Engineer: The target is an HTH cro/C1-type domain-containing protein: MSKELKIIKAKIKTRLIELDMTQSELAKQVFVAPSVISELLKYGKGSDYVKEKVVDILGIENPWINH

The starting nanobody, numbered sequentially along its chain, is: DVQLVESGGGLVQAGGSLRVSCAASGRTSSIDITGWFRQAPGKEREFVAAIYSRDDSIYYADSVKGRFTISRDSAKNTVYLQMNSLKPEDTAVYYCAARPRPSYDYSRGRIAPIYWGQGTQVTVSS

Here is the predicted structure of the unmutated complex.
Amino acid sequence: MSKELKIIKAKIKTRLIELDMTQSELAKQVFVAPSVISELLKYGKGSDYVKEKVVDILGIENPWINH
Amino acid sequence: DVQLVESGGGLVQAGGSLRVSCAASGRTSSIDITGWFRQAPGKEREFVAAIYSRDDSIYYADSVKGRFTISRDSAKNTVYLQMNSLKPEDTAVYYCAARPRPSYDYSRGRIAPIYWGQGTQVTVSS
């Protein structure tokens, strides 16, 4: 079940490492509480707004789009 | 660079209203998002509200929805937070924050500095 979530998490965490950016810094860039980012990464929960801003900040393709 | 100055904080009774302002100067045309955060004593700074400059899209934290209204006056480079139905738990230092539109760089992503004001104290008495 969580294989897709593990892959999404890995893509985001790898990109954070490349950018030398913490999850707290990502949350600030998105203008949300840090827990919003941690819940997104841990459970895959988040609004479309948060997901779109995360991918925009990180400069990656949106991993939540299935097709 | 962007400079942000908050004003309008003060003491207000529960149920009352207060408007805080954030005046921006400097490279204001580059601002992508302006928003409000707050920090109560002994707590982490938390998101309150944000407005995008491009299309005036607005986002609120759940704790303030229906009570707070963010707005922008582009002619004055000022963002407002109208706070109604205030509660003692709204007591905090309110910080204005702005982030310019980031430049994309594959090795750096879309990162831009966040500019912060000094904060303005809002105290809600019961």

Analyst: Every structure and binding effect here is a computational prediction rather than a measurement.

Engineer: Binder A50, in CDR2, rests against target F31. Is the A50Y variant worth pursuing for binding?

Analyst: No, it's predicted to bind worse, and the complex has no reliable pose. Tyrosine probably takes up room that the target's F31 ring needs.

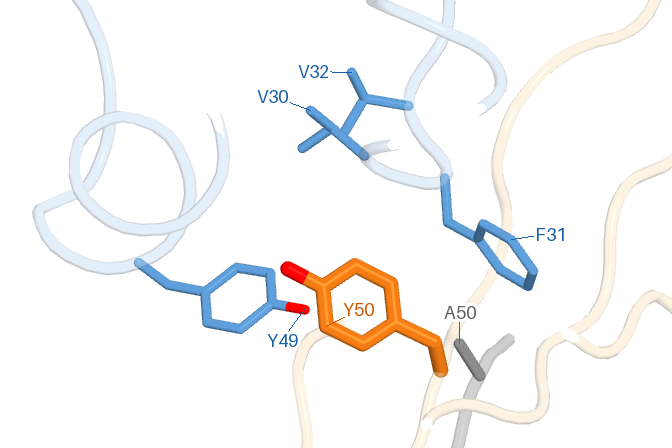
A50Y near target V30, F31, V32 and Y49, with the old side chain gray, the new one orange and target residues blue. Each close-up shows one of several predicted models, with close polar atoms joined by dashes; the discussion ignores those that don't recur across predictions.

Engineer: Binder Y104, in CDR3, touches target G59. Is Y104W a stronger binder, a weaker one, or no change?

Analyst: No change is predicted. Tryptophan meets the same glycine, so the larger ring seems to add nothing.

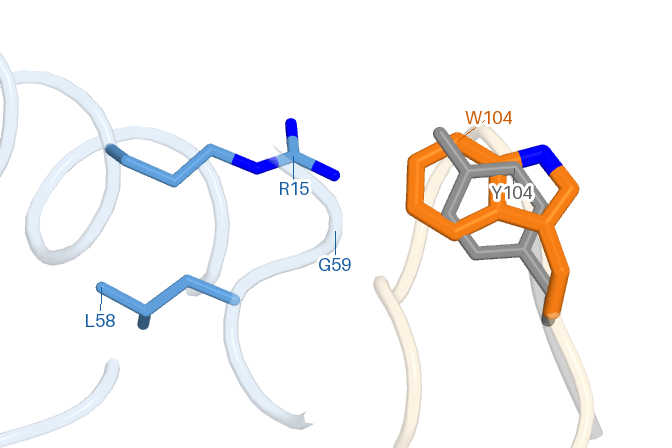
Y104W near target R15, L58 and G59.

Engineer: Binder G35, in CDR1, grazes target F31, and S107, in CDR3, brushes target R15, E18 and L19. Would G35R with S107V disrupt binding?

Analyst: Yes, predicted binding suffers, and no dependable pose emerges. Arginine may crowd target F31, but neither swap is tested alone.

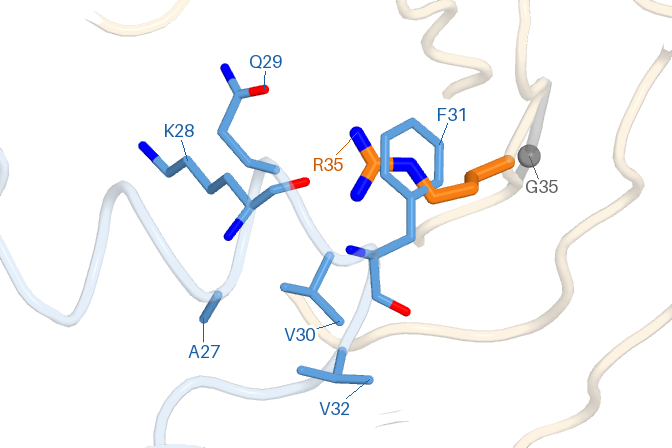
G35R laid onto the earlier pose, near target A27 through V32.

Engineer: Binder Y104 touches target G59, and Y106 has a backbone hydrogen bond to target R15. Your verdict on Y104L with Y106D: tighter, looser or the same?

Analyst: About the same, as modelled. Neither new residue keeps a steady contact, which suggests both interactions are dispensable.

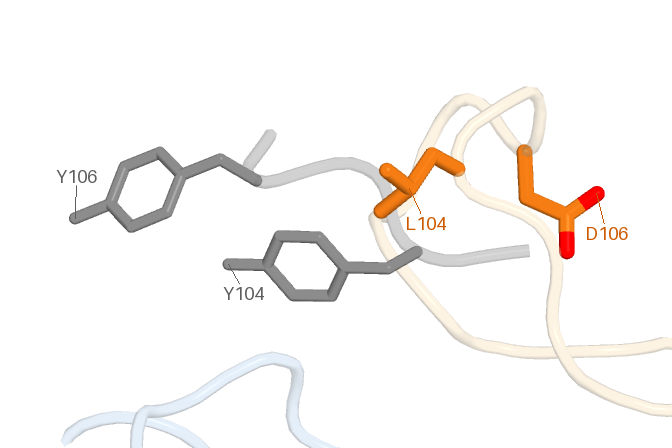
Y104L and Y106D, with the old binder laid onto the new pose and no target residue close enough to draw.

Engineer: Binder R99, in CDR3, lies against target Q29 and F31. How does R99L stack up against the starting design?

Analyst: Ahead on predicted binding, so it becomes the baseline. Leucine keeps both contacts while the pose shifts. Binder I33 and S103 now engage target K53, though R101 brings a like charge near it, and binder R110 loses its salt bridge to target D56. A compact nonpolar side chain probably suits the surface beside F31 better.

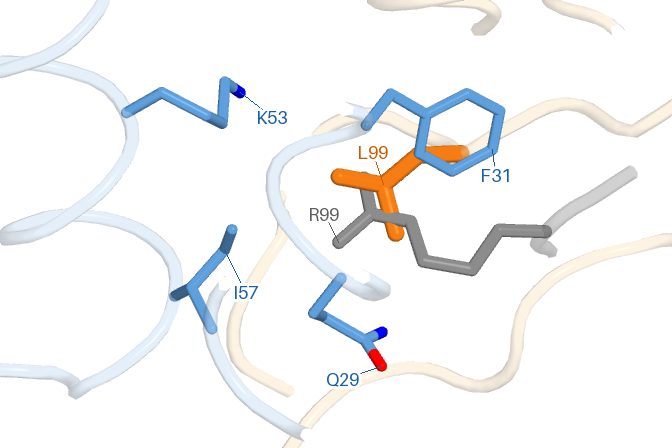
R99L among target Q29, F31, K53 and I57.

Engineer: Binder A112, in CDR3, now only skims target Q29. Does A112R make this a better binder?

Analyst: No, computed binding is about level, so the baseline stays. The pose shifts, and arginine gains a backbone hydrogen bond to target Q29 and a salt bridge with D56. It also sits near positive target K53, which loses its hydrogen bond to binder S103. Gains and costs may cancel.

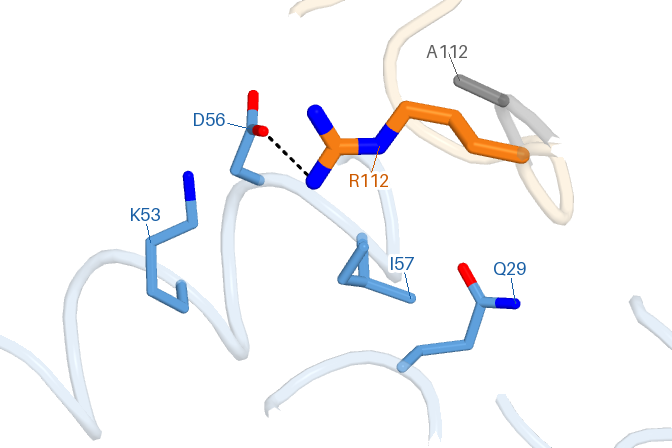
A112R among target Q29, K53, D56 and I57.

Engineer: Binder D55, in CDR2, brushes target Y49, and A97, in CDR3, sits against target F31. Is D55L with A97V worth pursuing?

Analyst: No, it's predicted to bind far worse, without a trustworthy pose. Valine's branch may crowd F31, although losing the aspartate could also matter.

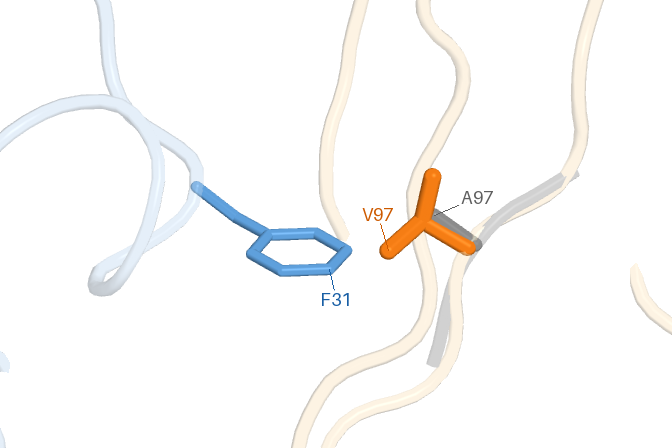
A97V laid onto the earlier pose, beside target F31.

Engineer: Binder R110, in CDR3, now lacks a steady contact, and A112 skims target Q29. Where does R110G with A112R fall: stronger, weaker or unchanged?

Analyst: Stronger in the prediction, and both swaps join the baseline. In a shifted pose, G110 hydrogen-bonds to target I57, backbone to backbone. R112 again engages target Q29 and D56, and now also lies against I57. Since A112R alone is neutral, the glycine seems to matter, by itself or in partnership, perhaps by letting the loop settle closer.

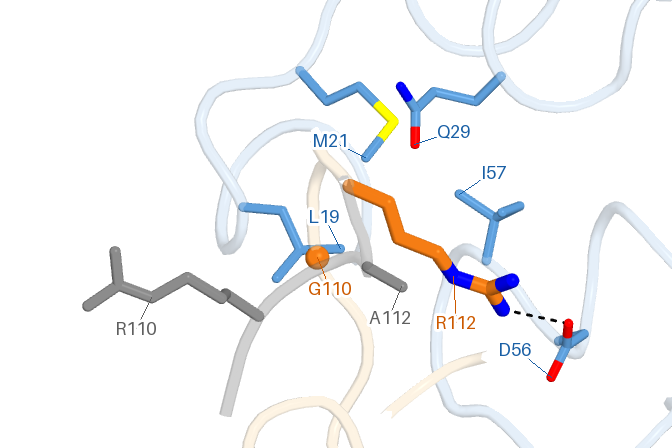
R110G and A112R near target L19, M21, Q29, D56 and I57.

Engineer: Binder L99 contacts target Q29 and F31. Would the reverse swap, L99R, disrupt binding?

Analyst: Yes, modelled binding weakens. Arginine hydrogen-bonds to the target's Q29 backbone and pairs with D56, but salt bridges from binder D32 to target K53 and binder R54 to target E52 disappear. Its new polar contacts apparently come at the expense of others.

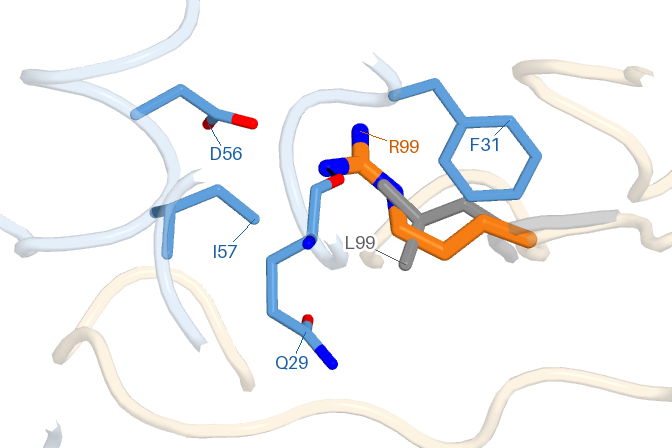
L99R among target Q29, F31, D56 and I57.

Engineer: For that same leucine against target Q29 and F31, is L99H tighter, looser or the same?

Analyst: Looser, by prediction. Histidine keeps target F31 and hydrogen-bonds to K53, but leaves Q29, while binder R112 comes off target I57. Again, a polar bond seems a poor trade for leucine's fit.

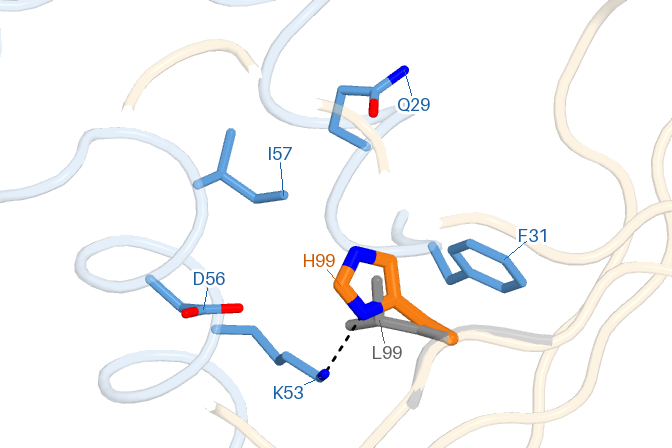
L99H near target Q29, F31, K53, D56 and I57, with the old binder laid onto the new pose.

Engineer: Binder L99 touches target Q29 and F31, and I114, also in CDR3, touches target K28 and F31. How does L99E with I114L compare with the baseline?

Analyst: Far behind on computed binding. Both residues still reach F31, and glutamate forms a salt bridge with target K53, but the packing against Q29 and K28 is lost. Charge beside the aromatic ring is plausibly costly, though the reshaped side chain at 114 may share the blame.

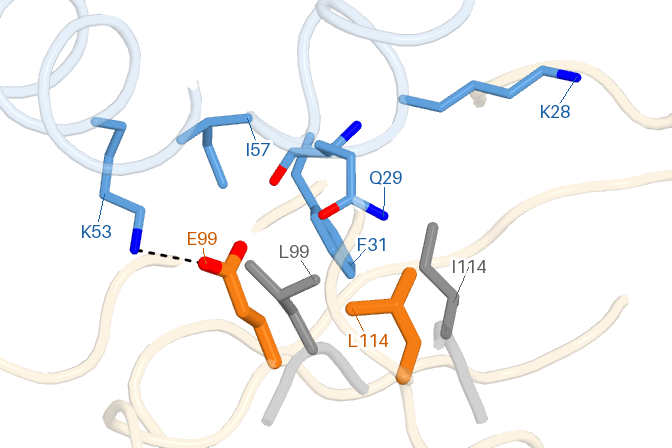
L99E and I114L near target K28, Q29, F31, K53 and I57.

Engineer: Binder I33, in CDR1, contacts target F31 and K53. G109, in CDR3, lightly touches target R15, L19 and I57 through G59. Does I33V with G109E make a better binder?

Analyst: No, a far worse one is predicted. Valine keeps F31 but loses K53, and glutamate only grazes L19. Binder G110 and R112 both let go of target I57. Shorter reach at 33 and a displaced CDR3 could each contribute.

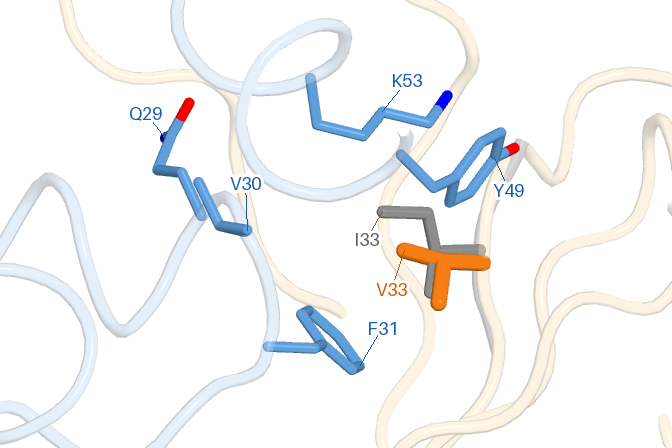
I33V near target Q29, V30, F31, Y49 and K53.

Engineer: Take binder G109 alone, with its light contacts around target L19 and I57. Is G109Y worth pursuing?

Analyst: No, it's expected to bind worse. Tyrosine merely brushes L19, and binder G110 and R112 again lose target I57. With two unlike side chains giving this pattern, the loop probably needs glycine's small size or backbone freedom.

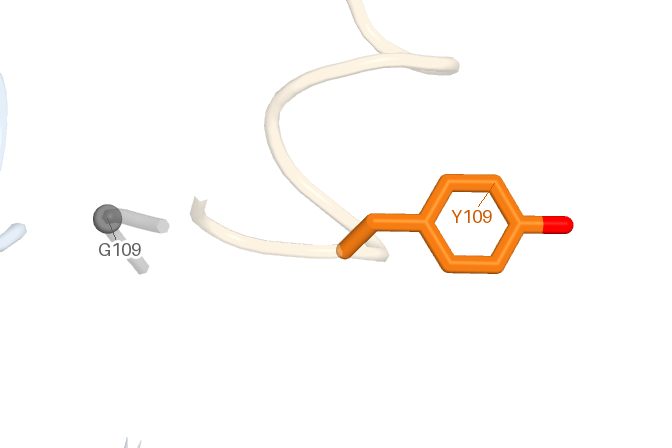
G109Y, with the old binder laid onto the new pose and no target residue close enough to draw.

Engineer: Binder Y59, in CDR2, leans on target V32 and V36. Which bin for Y59V: stronger, weaker or no change?

Analyst: Stronger, as computed, so it enters the baseline. Valine only lightly touches target F31 and V32, and the contacts don't explain the gain.

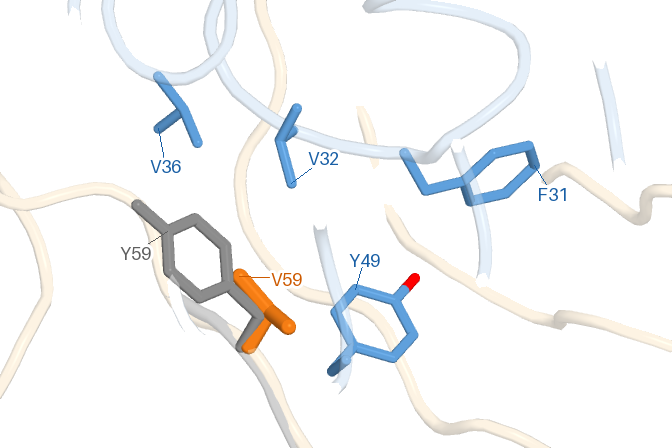
Y59V near target F31, V32, V36 and Y49.

Engineer: Binder Y104 has no lasting target contact in this baseline. Would Y104S disrupt binding?

Analyst: No, predicted binding looks undisturbed, and the baseline keeps tyrosine. Serine finds no steady partner either, consistent with a position outside the working interface.

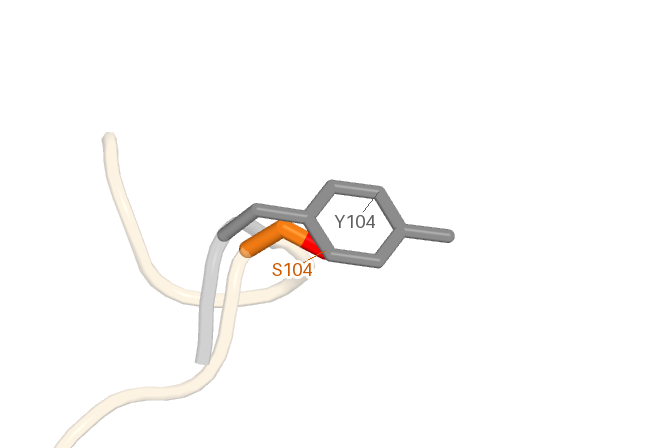
Y104S, with no target residue close enough to draw.

Engineer: Binder S57, in CDR2, touches target Y49, while Y106 now has no stable contact. What's the verdict on S57Y with Y106T?

Analyst: Tighter in the prediction, and both are carried forward. The new tyrosine lies against target S47 and Y49 and hydrogen-bonds to S47, while threonine stays unengaged. The added ring and its hydroxyl are the likelier explanation, but no variant separates the swaps.

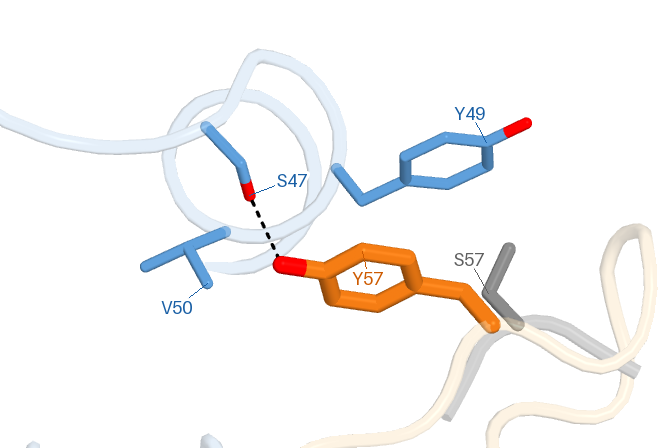
S57Y beside target S47, Y49 and V50.

Engineer: Binder Y57 holds target S47 and Y49, and R112 engages target Q29, D56 and I57. How does Y57S with R112Q stack up?

Analyst: Far behind the baseline on predicted binding. Serine retains only Y49. Glutamine keeps the backbone hydrogen bond to Q29 but loses the D56 salt bridge and I57 packing. Weakening separate patches at once may explain the large drop.

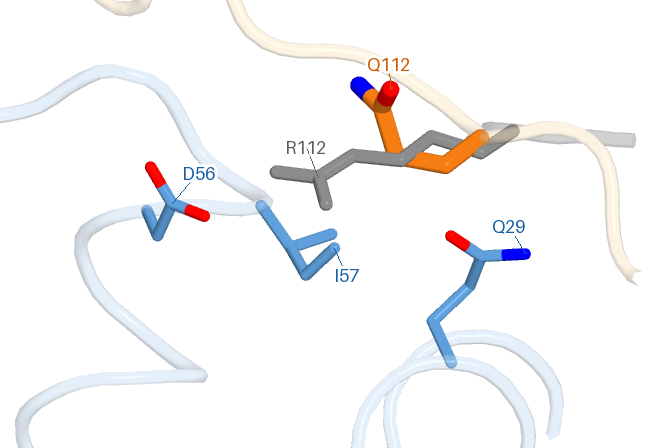
R112Q near target Q29, D56 and I57.

Engineer: Binder G110 bonds to the target's I57 backbone, and R112 meets target Q29, D56 and I57. Does G110P with R112M improve the binder?

Analyst: No, modelled binding is far worse. Proline just brushes target L19, methionine hardly reaches Q29, and binder I111 loses target M21. Proline has no backbone NH to donate and methionine has no charge to pair with D56, so either could be responsible.

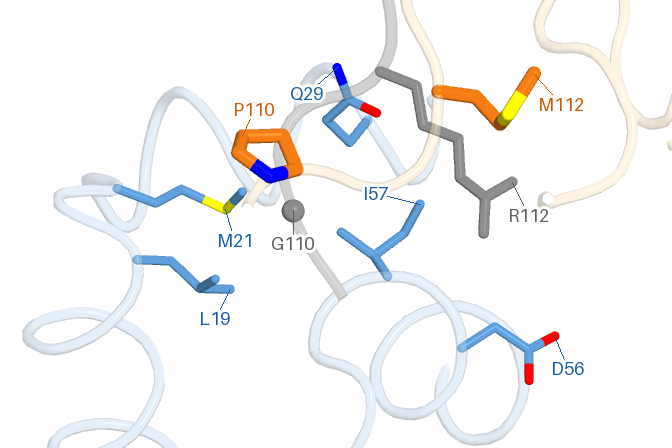
G110P and R112M near target L19, M21, Q29, D56 and I57.

Engineer: Binder Y57 rests on target S47 and Y49, hydrogen-bonding to S47. Is Y57W worth pursuing?

Analyst: Not for binding, which is predicted to be about unchanged, so tyrosine stays. Tryptophan loses the hydrogen bond but covers both residues and adds target V50. The extra surface may compensate.

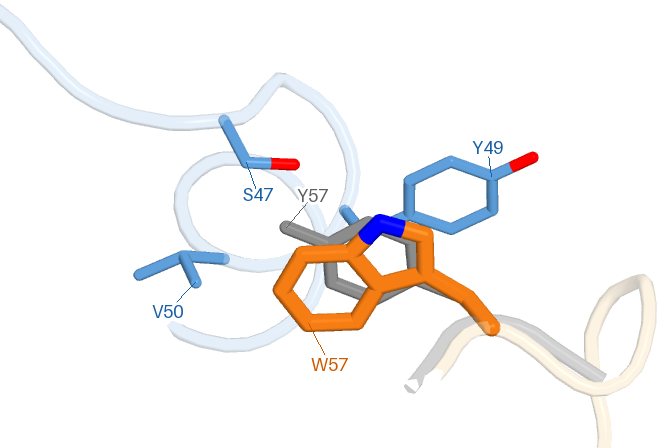
Y57W beside target S47, Y49 and V50.

Engineer: Which design is best overall?

Analyst: The one carrying S57Y, Y59V, R99L, Y106T, R110G and A112R. It has a confidently modelled interface and is predicted to bind far better than the start: DVQLVESGGGLVQAGGSLRVSCAASGRTSSIDITGWFRQAPGKEREFVAAIYSRDDYIVYADSVKGRFTISRDSAKNTVYLQMNSLKPEDTAVYYCAALPRPSYDTSRGGIRPIYWGQGTQVTVSS

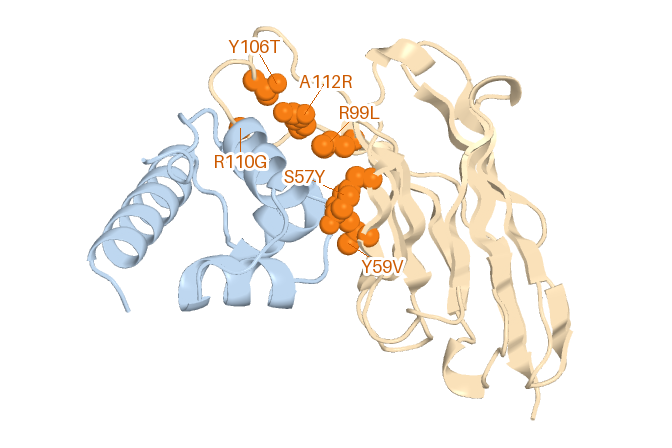
The final complex, with the target pale blue, the binder pale orange and side chains that differ from the start as orange spheres.

Engineer: What does this target want from a binder?

Analyst: The predictions favor a snug nonpolar pocket around target F31, built from binder I33, F37, F47, A50, A97, L99 and I114. Leucine beats arginine and histidine at 99. Position 50 seems best kept small, as perhaps do 35 and 97, though their evidence comes from paired swaps.

In CDR3, they favor glycines at 109 and 110, which appear to let the backbone meet target I57, together with arginine at 112 facing target D56. In CDR2, they favor valine over tyrosine at 59, and probably an aromatic at 57 against target S47 and Y49. Binder positions 104 and 106 look tolerant. They argue against crowding the F31 pocket, placing a large side chain at 109, or trading leucine's packing at 99 for a hydrogen bond or salt bridge.